# Reading a nanobody interface on Yersinia acyl carrier protein

The starting design is a nanobody whose three binding loops (CDRs) and adjoining framework lie along a helix of Yersinia acyl carrier protein and the loop that follows it. Nothing here comes from a binding experiment: all structures and outcomes are computed predictions.

Target: MSVTDRSDNILYVDILQWLQKNLVMITNCPLSKINPDARLILDLHIDSLEILELVIEVEKKTAKPLADDVWLQWNTINDIVEYIMLTKVTE

Starting nanobody: QVQLQESGGGLVQAGGSLRLSCAASGTSFIIPYAGWYRQAPGKEREFVAAITSGGRTYYADSVKGRFTISRDNAKNTVYLQMNSLKPEDTAVYYCAVWVLYRDGRLLVRYWGQGTQVTVSS

Folding the sequences together gives this model.
């Protein structure tokens, strides 16, 4: 744990807030339903076109193409936040 | 099956412009999203720009203000207008499209073969 826990927490919160904002715009779900443990399909009922728009937003955020085998495995909001955090750490 | 044909690459002086085209052909599909990506020698492929069927656009920070993505839905063609080109823009540029087939079941991404863009200083 070379980076302070506070720095990781700040990055996590920033990414989560960014993701929540984008998911409100993409899905029209209320912000109160978009919590880290919410499941994309089972809780938020995201359809295929909404998931693709989310993939594009993540690609823009990270500046990297998002491999299909990565986003197909996403289940919860937190899975996406953790993916984005990993791209920032390995930069 | 969808096939992509990229064109418009080439050699250009720094400060110049190029327009890339990507024509999608095949049967019974729509393209909800299309995009451009690039890969410089020895680097990972990176996102450049994307456009939805409704015309919303997305740009990497490195190209925003210089590049413009557009599409012609009637021709299933996506364009990338590249202005104020820099040597750092030198890369193979790939078109990618997500397609939704007429049966509605599969959202699949297809990649083009790439077109070389070289910006000399």
């Amino acid at each position: 744990m070379s980076v302070t826990d506070r720095s990781d927490n700040i990055l996590y919160v920033d990414i989560l807030q960014w993701l929540q904002k984008n998911l409100v715009m993409i899905t029209n779900c209320p912000l109160s339903k978009i919590n880290p443990d919410a499941r994309l399909i089972l809780d938020l009922h995201i359809d295929s076109l909404e998931i693709l728009e989310l993939v594009i937003e993540v690609e823009k955020k990270t500046a990297k193409p998002l491999a299909d085998d990565v986003w197909l495995q996403w289940n919860t909001i937190n899975d996406i936040v953790e993916y984005i955090m990993l791209t920032k750490v390995t930069e | 099956q969808v096939q992509l044909q990229e064109s418009g690459g080439g050699l250009v002086q720094a400060g110049g412009s190029l327009r890339l085209s990507c024509a999608a052909s095949g049967t019974s599909f729509i393209i909800p999203y299309a995009g451009w990506y690039r890969q410089a020698p020895g680097k990972e492929r990176e996102f450049v720009a994307a456009i939805t069927s409704g015309g919303r656009t997305y740009y990497a920070d490195s190209v925003k203000g210089r590049f413009t993505i557009s599409r012609d839905n009637a021709k299933n063609t996506v364009y990338l207008q590249m202005n104020s080109l820099k040597p750092e823009d030198t890369a193979v540029y790939y078109c990618a499209v997500w397609v939704l087939y007429r049966d509605g079941r599969l959202l699949v991404r297809y990649w083009g073969q790439g077109t070389q863009v070289t910006v000399s200083s």

Numbering runs sequentially along each chain, without an antibody scheme. The CDRs cover the target's hydrophobic Leu49, Leu52 and Ile56 and pair with its acidic Glu53, Glu59 and Asp68, while the framework meets target Ala63 and Pro65. Every mutation is in the binder, and each candidate is built on and compared with the incumbent, the best design so far.

## CDR1 and its partner loops

Q: Binder Tyr33 rests on target Leu52, Glu53 and Ile56, hydrogen bonding to Glu53. Binder Tyr59 grazes target Lys60, and binder Leu107 touches target Ser48 and Leu52. What follows from tyrosine 33 to phenylalanine, tyrosine 59 to tryptophan and leucine 107 to valine?

A: Predicted binding is essentially unchanged, so the incumbent stays. Phe33 loses the hydrogen bond but keeps the packing and adds target Leu49. Trp59 still grazes Lys60, and Val107 trades Ser48 for target Trp71. The ring at 33 may matter more than its hydroxyl.

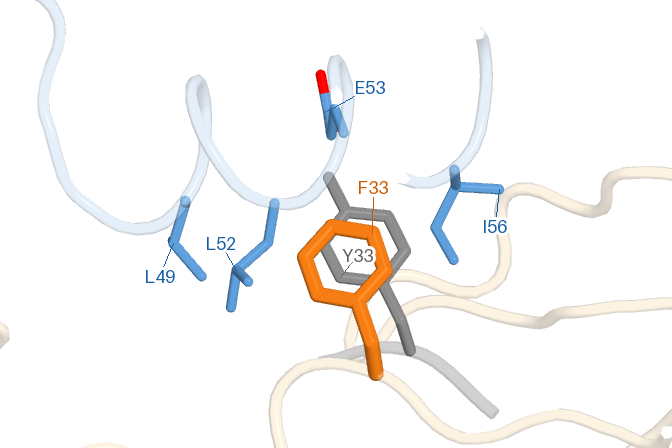
Tyrosine 33 to phenylalanine beside Leu49, Leu52, Glu53 and Ile56, with the old side chain gray, the new orange and target residues blue. The close-ups each come from a single predicted structure, whose polar contacts are dashed; a bond that most other predictions lack is treated as absent in the text.

Q: Binder Tyr58 hydrogen bonds to target Glu53 and lies against Ile56, Glu57 and Lys60; binder Trp98 touches target Leu52. How do tyrosine 33 to arginine, tyrosine 58 to asparagine and tryptophan 98 to phenylalanine fare together?

A: The candidate ranks far worse and has no reliable placement on the target. Losing both tyrosine rings plausibly strips cover from the helix.

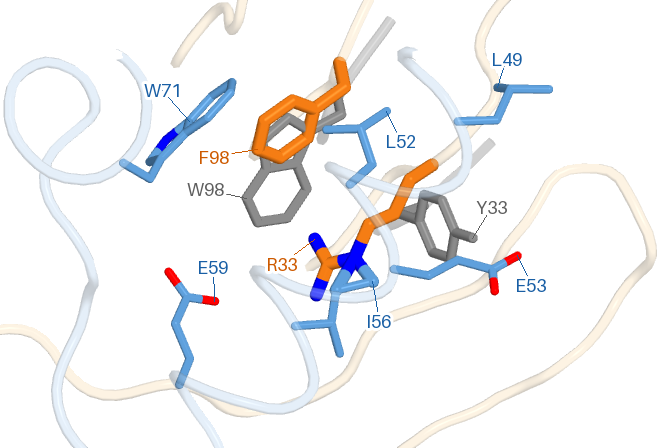
Tyrosine 33 to arginine and tryptophan 98 to phenylalanine near target Leu52, Glu53 and Trp71.

Q: Binder Ser28 makes no lasting contact, while Trp98 and Leu107 share the target's Leu52. What about serine 28 to glycine, tryptophan 98 to phenylalanine and leucine 107 to isoleucine?

A: Predicted binding is greatly reduced, and the docking becomes uncertain. Glycine might loosen CDR1, but no mutation can be singled out.

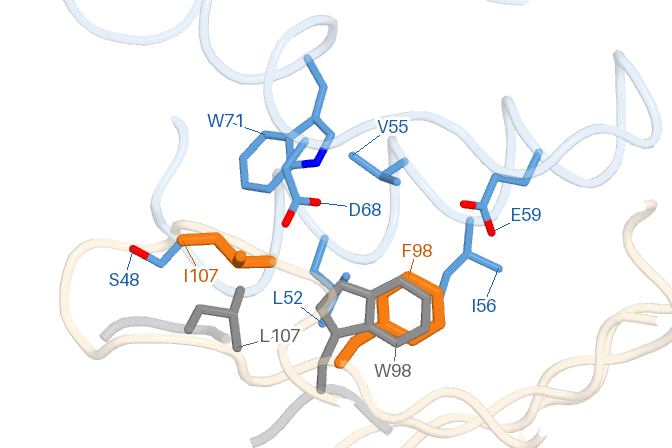
Tryptophan 98 to phenylalanine and leucine 107 to isoleucine, overlaid on the earlier pose near target Leu52 and Trp71.

Q: Binder Arg109 forms salt bridges with target Glu59 and Asp68 and hydrogen bonds to Leu66's backbone. What if arginine 109 to tyrosine joins tyrosine 33 to threonine and tyrosine 59 to arginine?

A: The set is predicted to be strongly deleterious, leaving no trustworthy pose. Tyrosine cannot supply arginine's charge and threonine covers less than a ring; either could contribute.

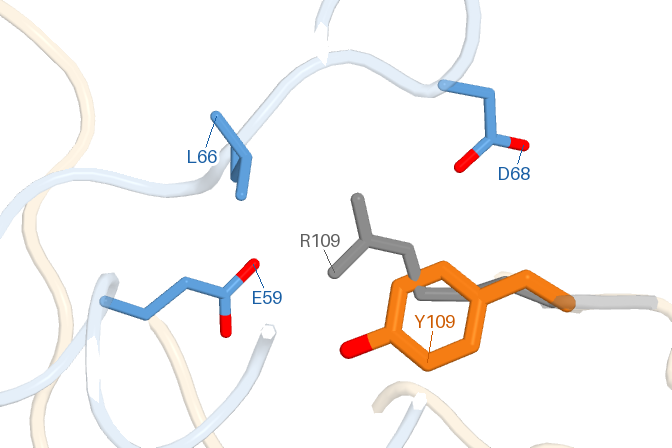
Arginine 109 to tyrosine, overlaid on the earlier pose near target Glu59, Leu66 and Asp68.

Q: What does tyrosine 33 to tryptophan do alone, at the spot over target Leu52, Glu53 and Ile56?

A: It ranks far lower, without a settled binding mode. The double ring is probably too bulky for this site.

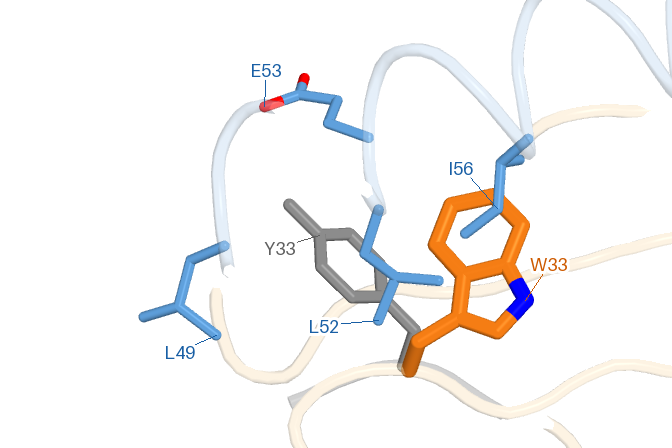
Tyrosine 33 to tryptophan, overlaid on the earlier pose near target Leu52, Glu53 and Ile56.

Q: Binder Tyr33 and Tyr58 both bond to target Glu53, and binder Leu107 meets target Leu52. How do tyrosine 33 to arginine, tyrosine 58 to phenylalanine and leucine 107 to tyrosine rank?

A: They rank far worse, and the model cannot place the binder confidently. Both hydroxyls serving Glu53 are gone and position 107 is bulkier, so several causes are possible.

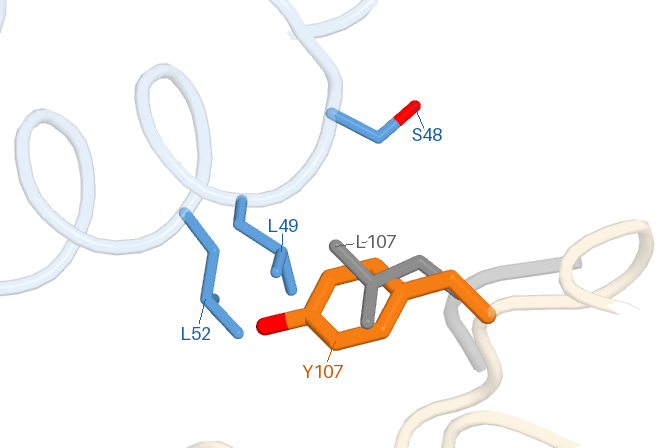
Leucine 107 to tyrosine, overlaid on the earlier pose near target Ser48, Leu49 and Leu52.

Q: And tyrosine 33 to arginine by itself, replacing the ring beside the target's acidic Glu53?

A: This is expected to hurt badly, and no dependable pose emerges. Despite the nearby acid, flanking target Leu52 and Ile56 seem to need a flat, largely nonpolar partner. This mutation could account for both earlier results with Arg33.

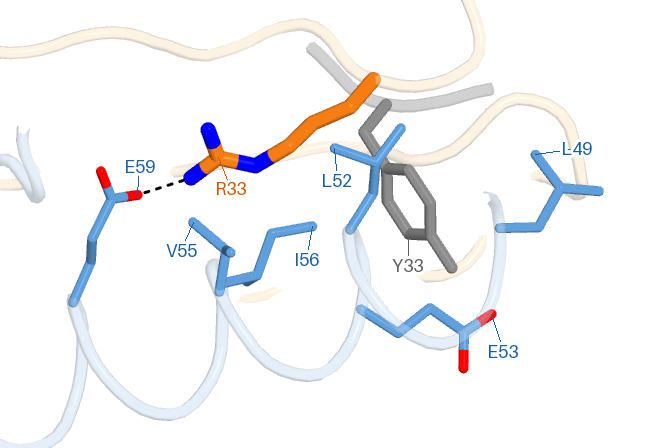
Tyrosine 33 to arginine near target Leu52, Glu53 and Ile56.

Q: Binder Tyr33 and Tyr58 share target Ile56, with Tyr59 at the margin. What comes of tyrosine 33 to phenylalanine, tyrosine 58 to glycine and tyrosine 59 to lysine?

A: Predicted binding is sharply reduced, with the complex left ill defined. Phe33 was tolerated earlier, so suspicion falls on the other mutations, especially the deleted side chain at 58.

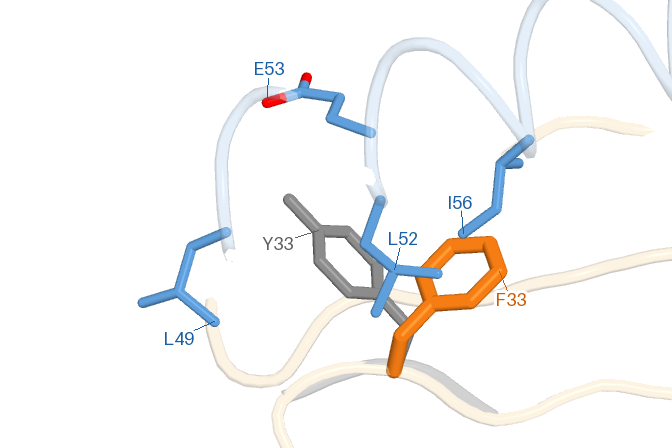
Tyrosine 33 to phenylalanine, overlaid on the earlier pose near target Leu52, Glu53 and Ile56.

## CDR3 and the surface around target Leu52

Q: The incumbent is still the starting design, whose Trp98 and Leu107 touch target Leu52 while its Val108 has no steady partner. What about tryptophan 98 to phenylalanine, leucine 107 to isoleucine and valine 108 to tyrosine?

A: The candidate ranks better and becomes the incumbent, carrying all three forward. Phe98 and Ile107 keep Leu52 and reach target Trp71, and Phe98 adds target Val55, suggesting a closer hydrophobic fit. Tyr108 stays off the target. Yet the same pair ranked far worse with Gly28 and Val108, so context evidently matters.

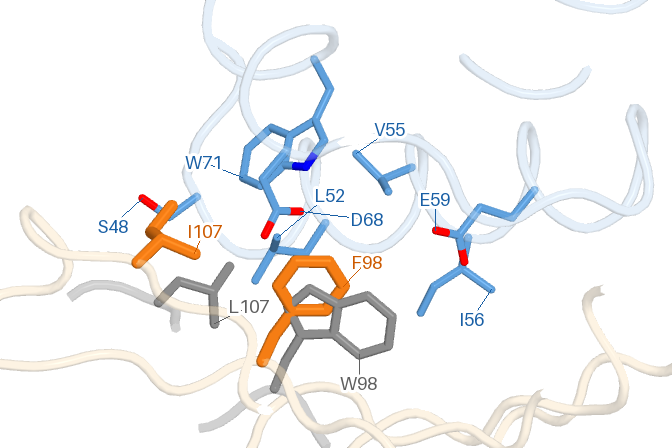
Tryptophan 98 to phenylalanine and leucine 107 to isoleucine near target Leu52, Val55 and Trp71.

Q: Binder Leu106 has no regular contact with the target. What does leucine 106 to proline do?

A: It is predicted to be about neutral and is not kept. Pro106 makes no steady contact either. Binder Tyr33 and Gly104 lose hydrogen bonds to target Glu53's backbone and Ser48 respectively, and binder Phe98 leaves target Val55, so these contacts may be dispensable.

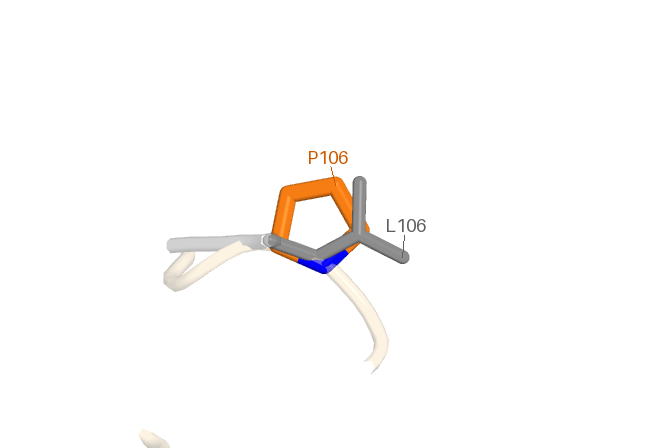
Leucine 106 to proline, with no target residue close enough to draw.

Q: Binder Gly104 hydrogen bonds through its backbone to target Ser48. How does glycine 104 to arginine compare?

A: It ranks about level, and the incumbent stands. Arg104 loses that bond and finds no stable partner, again suggesting the bond contributes little.

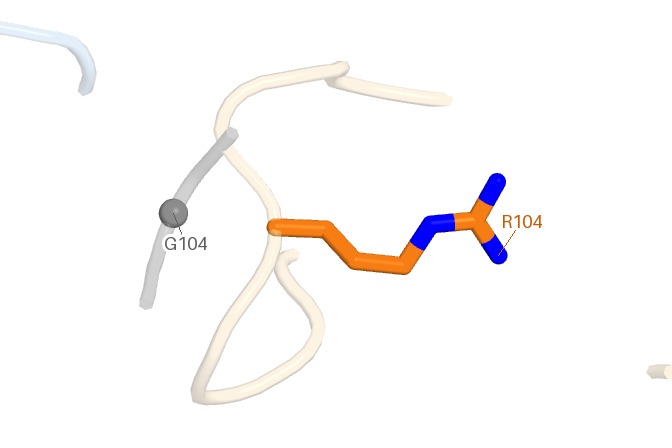
Glycine 104 to arginine, with no target residue within drawing range.

Q: Binder Tyr58 bonds to target Glu53, Ile107 touches target Leu52 and Trp71, and Arg109 bridges target Glu59 and Asp68. What of tyrosine 58 to histidine, isoleucine 107 to phenylalanine and arginine 109 to tyrosine?

A: The combination ranks far lower, with no convincing docked arrangement. Losing the salt bridges is a plausible cause, though crowding at 107 or the smaller ring at 58 could matter too.

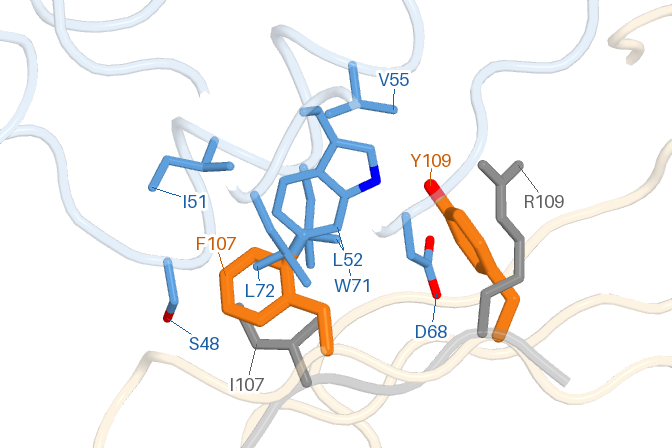
Arginine 109 to tyrosine and isoleucine 107 to phenylalanine near target Leu52, Asp68 and Trp71.

Q: Binder Pro32 and Leu100 touch target Leu49, and binder Phe98 covers target Leu52, Val55 and Trp71. What happens with proline 32 to serine, phenylalanine 98 to asparagine and leucine 100 to tyrosine?

A: They are expected to hurt greatly, and the binder's position becomes unreliable. More polar side chains probably suit this greasy patch poorly.

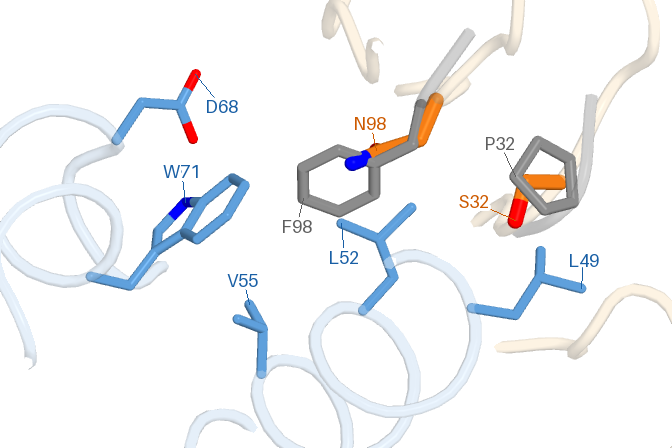
Phenylalanine 98 to asparagine and proline 32 to serine, overlaid on the earlier pose near target Leu49, Leu52 and Trp71.

Q: Binder Ile107 sits against target Leu52 and Trp71. Does isoleucine 107 to leucine, restoring the original residue, matter?

A: Yes, it ranks worse. Leu107 only brushes target Ser48, Leu52 and Trp71. Binder Pro32 gains Leu52, but binder Gly104 loses its bond to Ser48, and binder Lys64 nears the like-charged target Lys60. In this background, isoleucine's branching close to the backbone seems to fit more snugly.

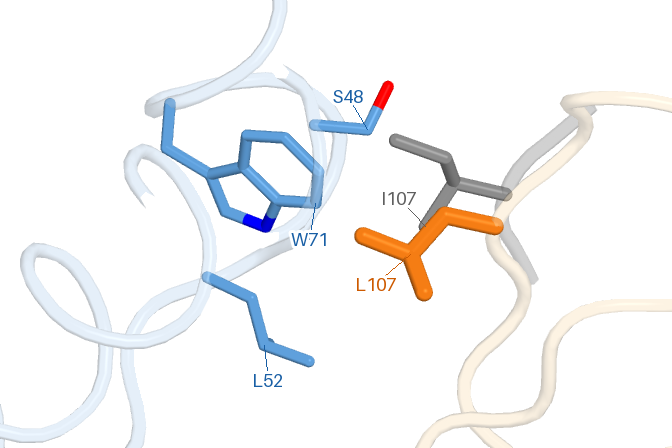
Isoleucine 107 to leucine near target Ser48, Leu52 and Trp71.

## CDR2 along the helix

Q: Binder Tyr58 bonds to target Glu53 and spans Ile56, Glu57 and Lys60. What is the effect of tyrosine 58 to asparagine alone?

A: Predicted binding is reduced. Asn58 keeps Ile56 and Lys60 but loses Glu57 and the hydrogen bond, although binder Arg56 now leans on Glu53. Asparagine is likely too short to do tyrosine's job.

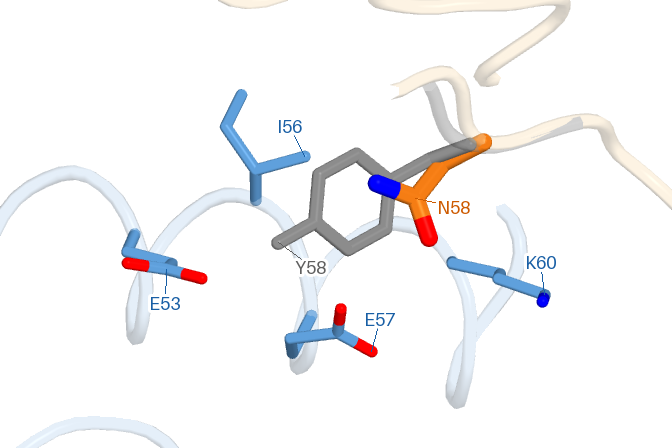
Tyrosine 58 to asparagine near target Glu53, Ile56, Glu57 and Lys60.

Q: Binder Thr52 has no persistent target contact. What does threonine 52 to serine bring?

A: Predicted binding is greatly improved, making this the incumbent. Ser52 also stays off the target. Binder Pro32 gains target Leu52 and binder Ile107 gains target Ser48, while binder Tyr33 loses hydrogen bonds to the backbone of target Leu49 and Glu53, and binder Phe98 leaves target Val55. Removing a methyl group may let the loops resettle, but the contacts do not explain so large a gain.

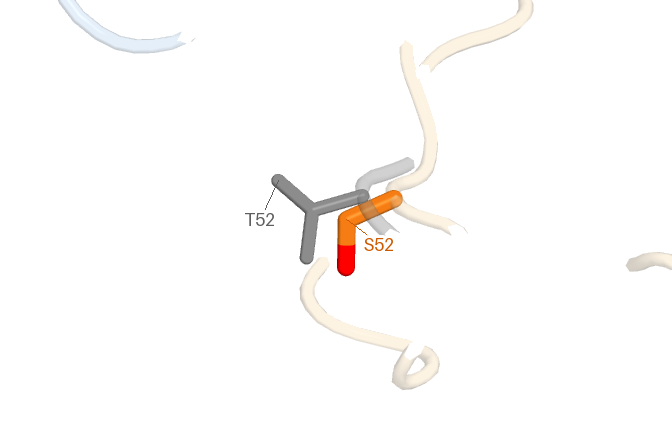
Threonine 52 to serine, with no target residue near enough to draw.

## What the target wants

The best design overall carries Ser52, Phe98, Ile107 and Tyr108. It ranks far better than the start and has a confidently predicted interface.

Final nanobody: QVQLQESGGGLVQAGGSLRLSCAASGTSFIIPYAGWYRQAPGKEREFVAAISSGGRTYYADSVKGRFTISRDNAKNTVYLQMNSLKPEDTAVYYCAVFVLYRDGRLIYRYWGQGTQVTVSS

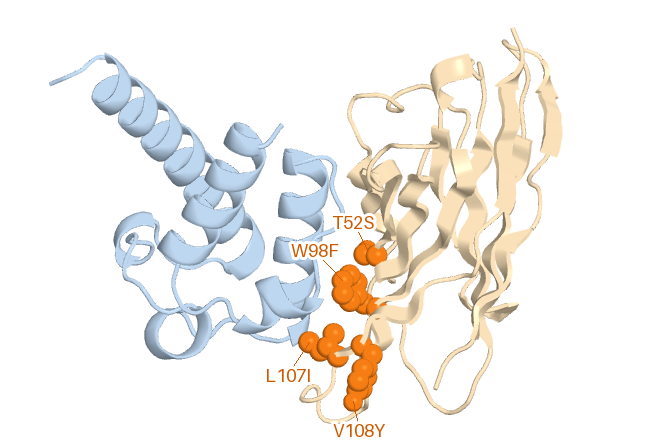
The final complex, with the target pale blue, the binder pale orange and side chains that differ from the start as orange spheres.

The predictions favor nonpolar cover for the target's Leu49, Leu52, Ile56 and Trp71: binder Pro32, a single aromatic ring at 33, and Phe98 with Ile107, alongside Tyr108. They also favor serine over threonine at binder position 52, outside the direct contacts.

The target's acids pair with binder Tyr58, which reaches Glu53; Arg56, which bridges Glu53 and Glu57; and Arg109, which bridges Glu59 and Asp68. Binder framework residues Tyr37, Glu44, Arg45 and Phe47 hold the target from Glu59 to Pro65, though neither they nor Arg56 were varied.

The predictions argue against arginine or tryptophan at binder position 33, asparagine at 58 and a return to leucine at 107. Replacing Arg109, putting a ring at 107 or making 98 polar also looks risky, but each was tried only alongside other mutations.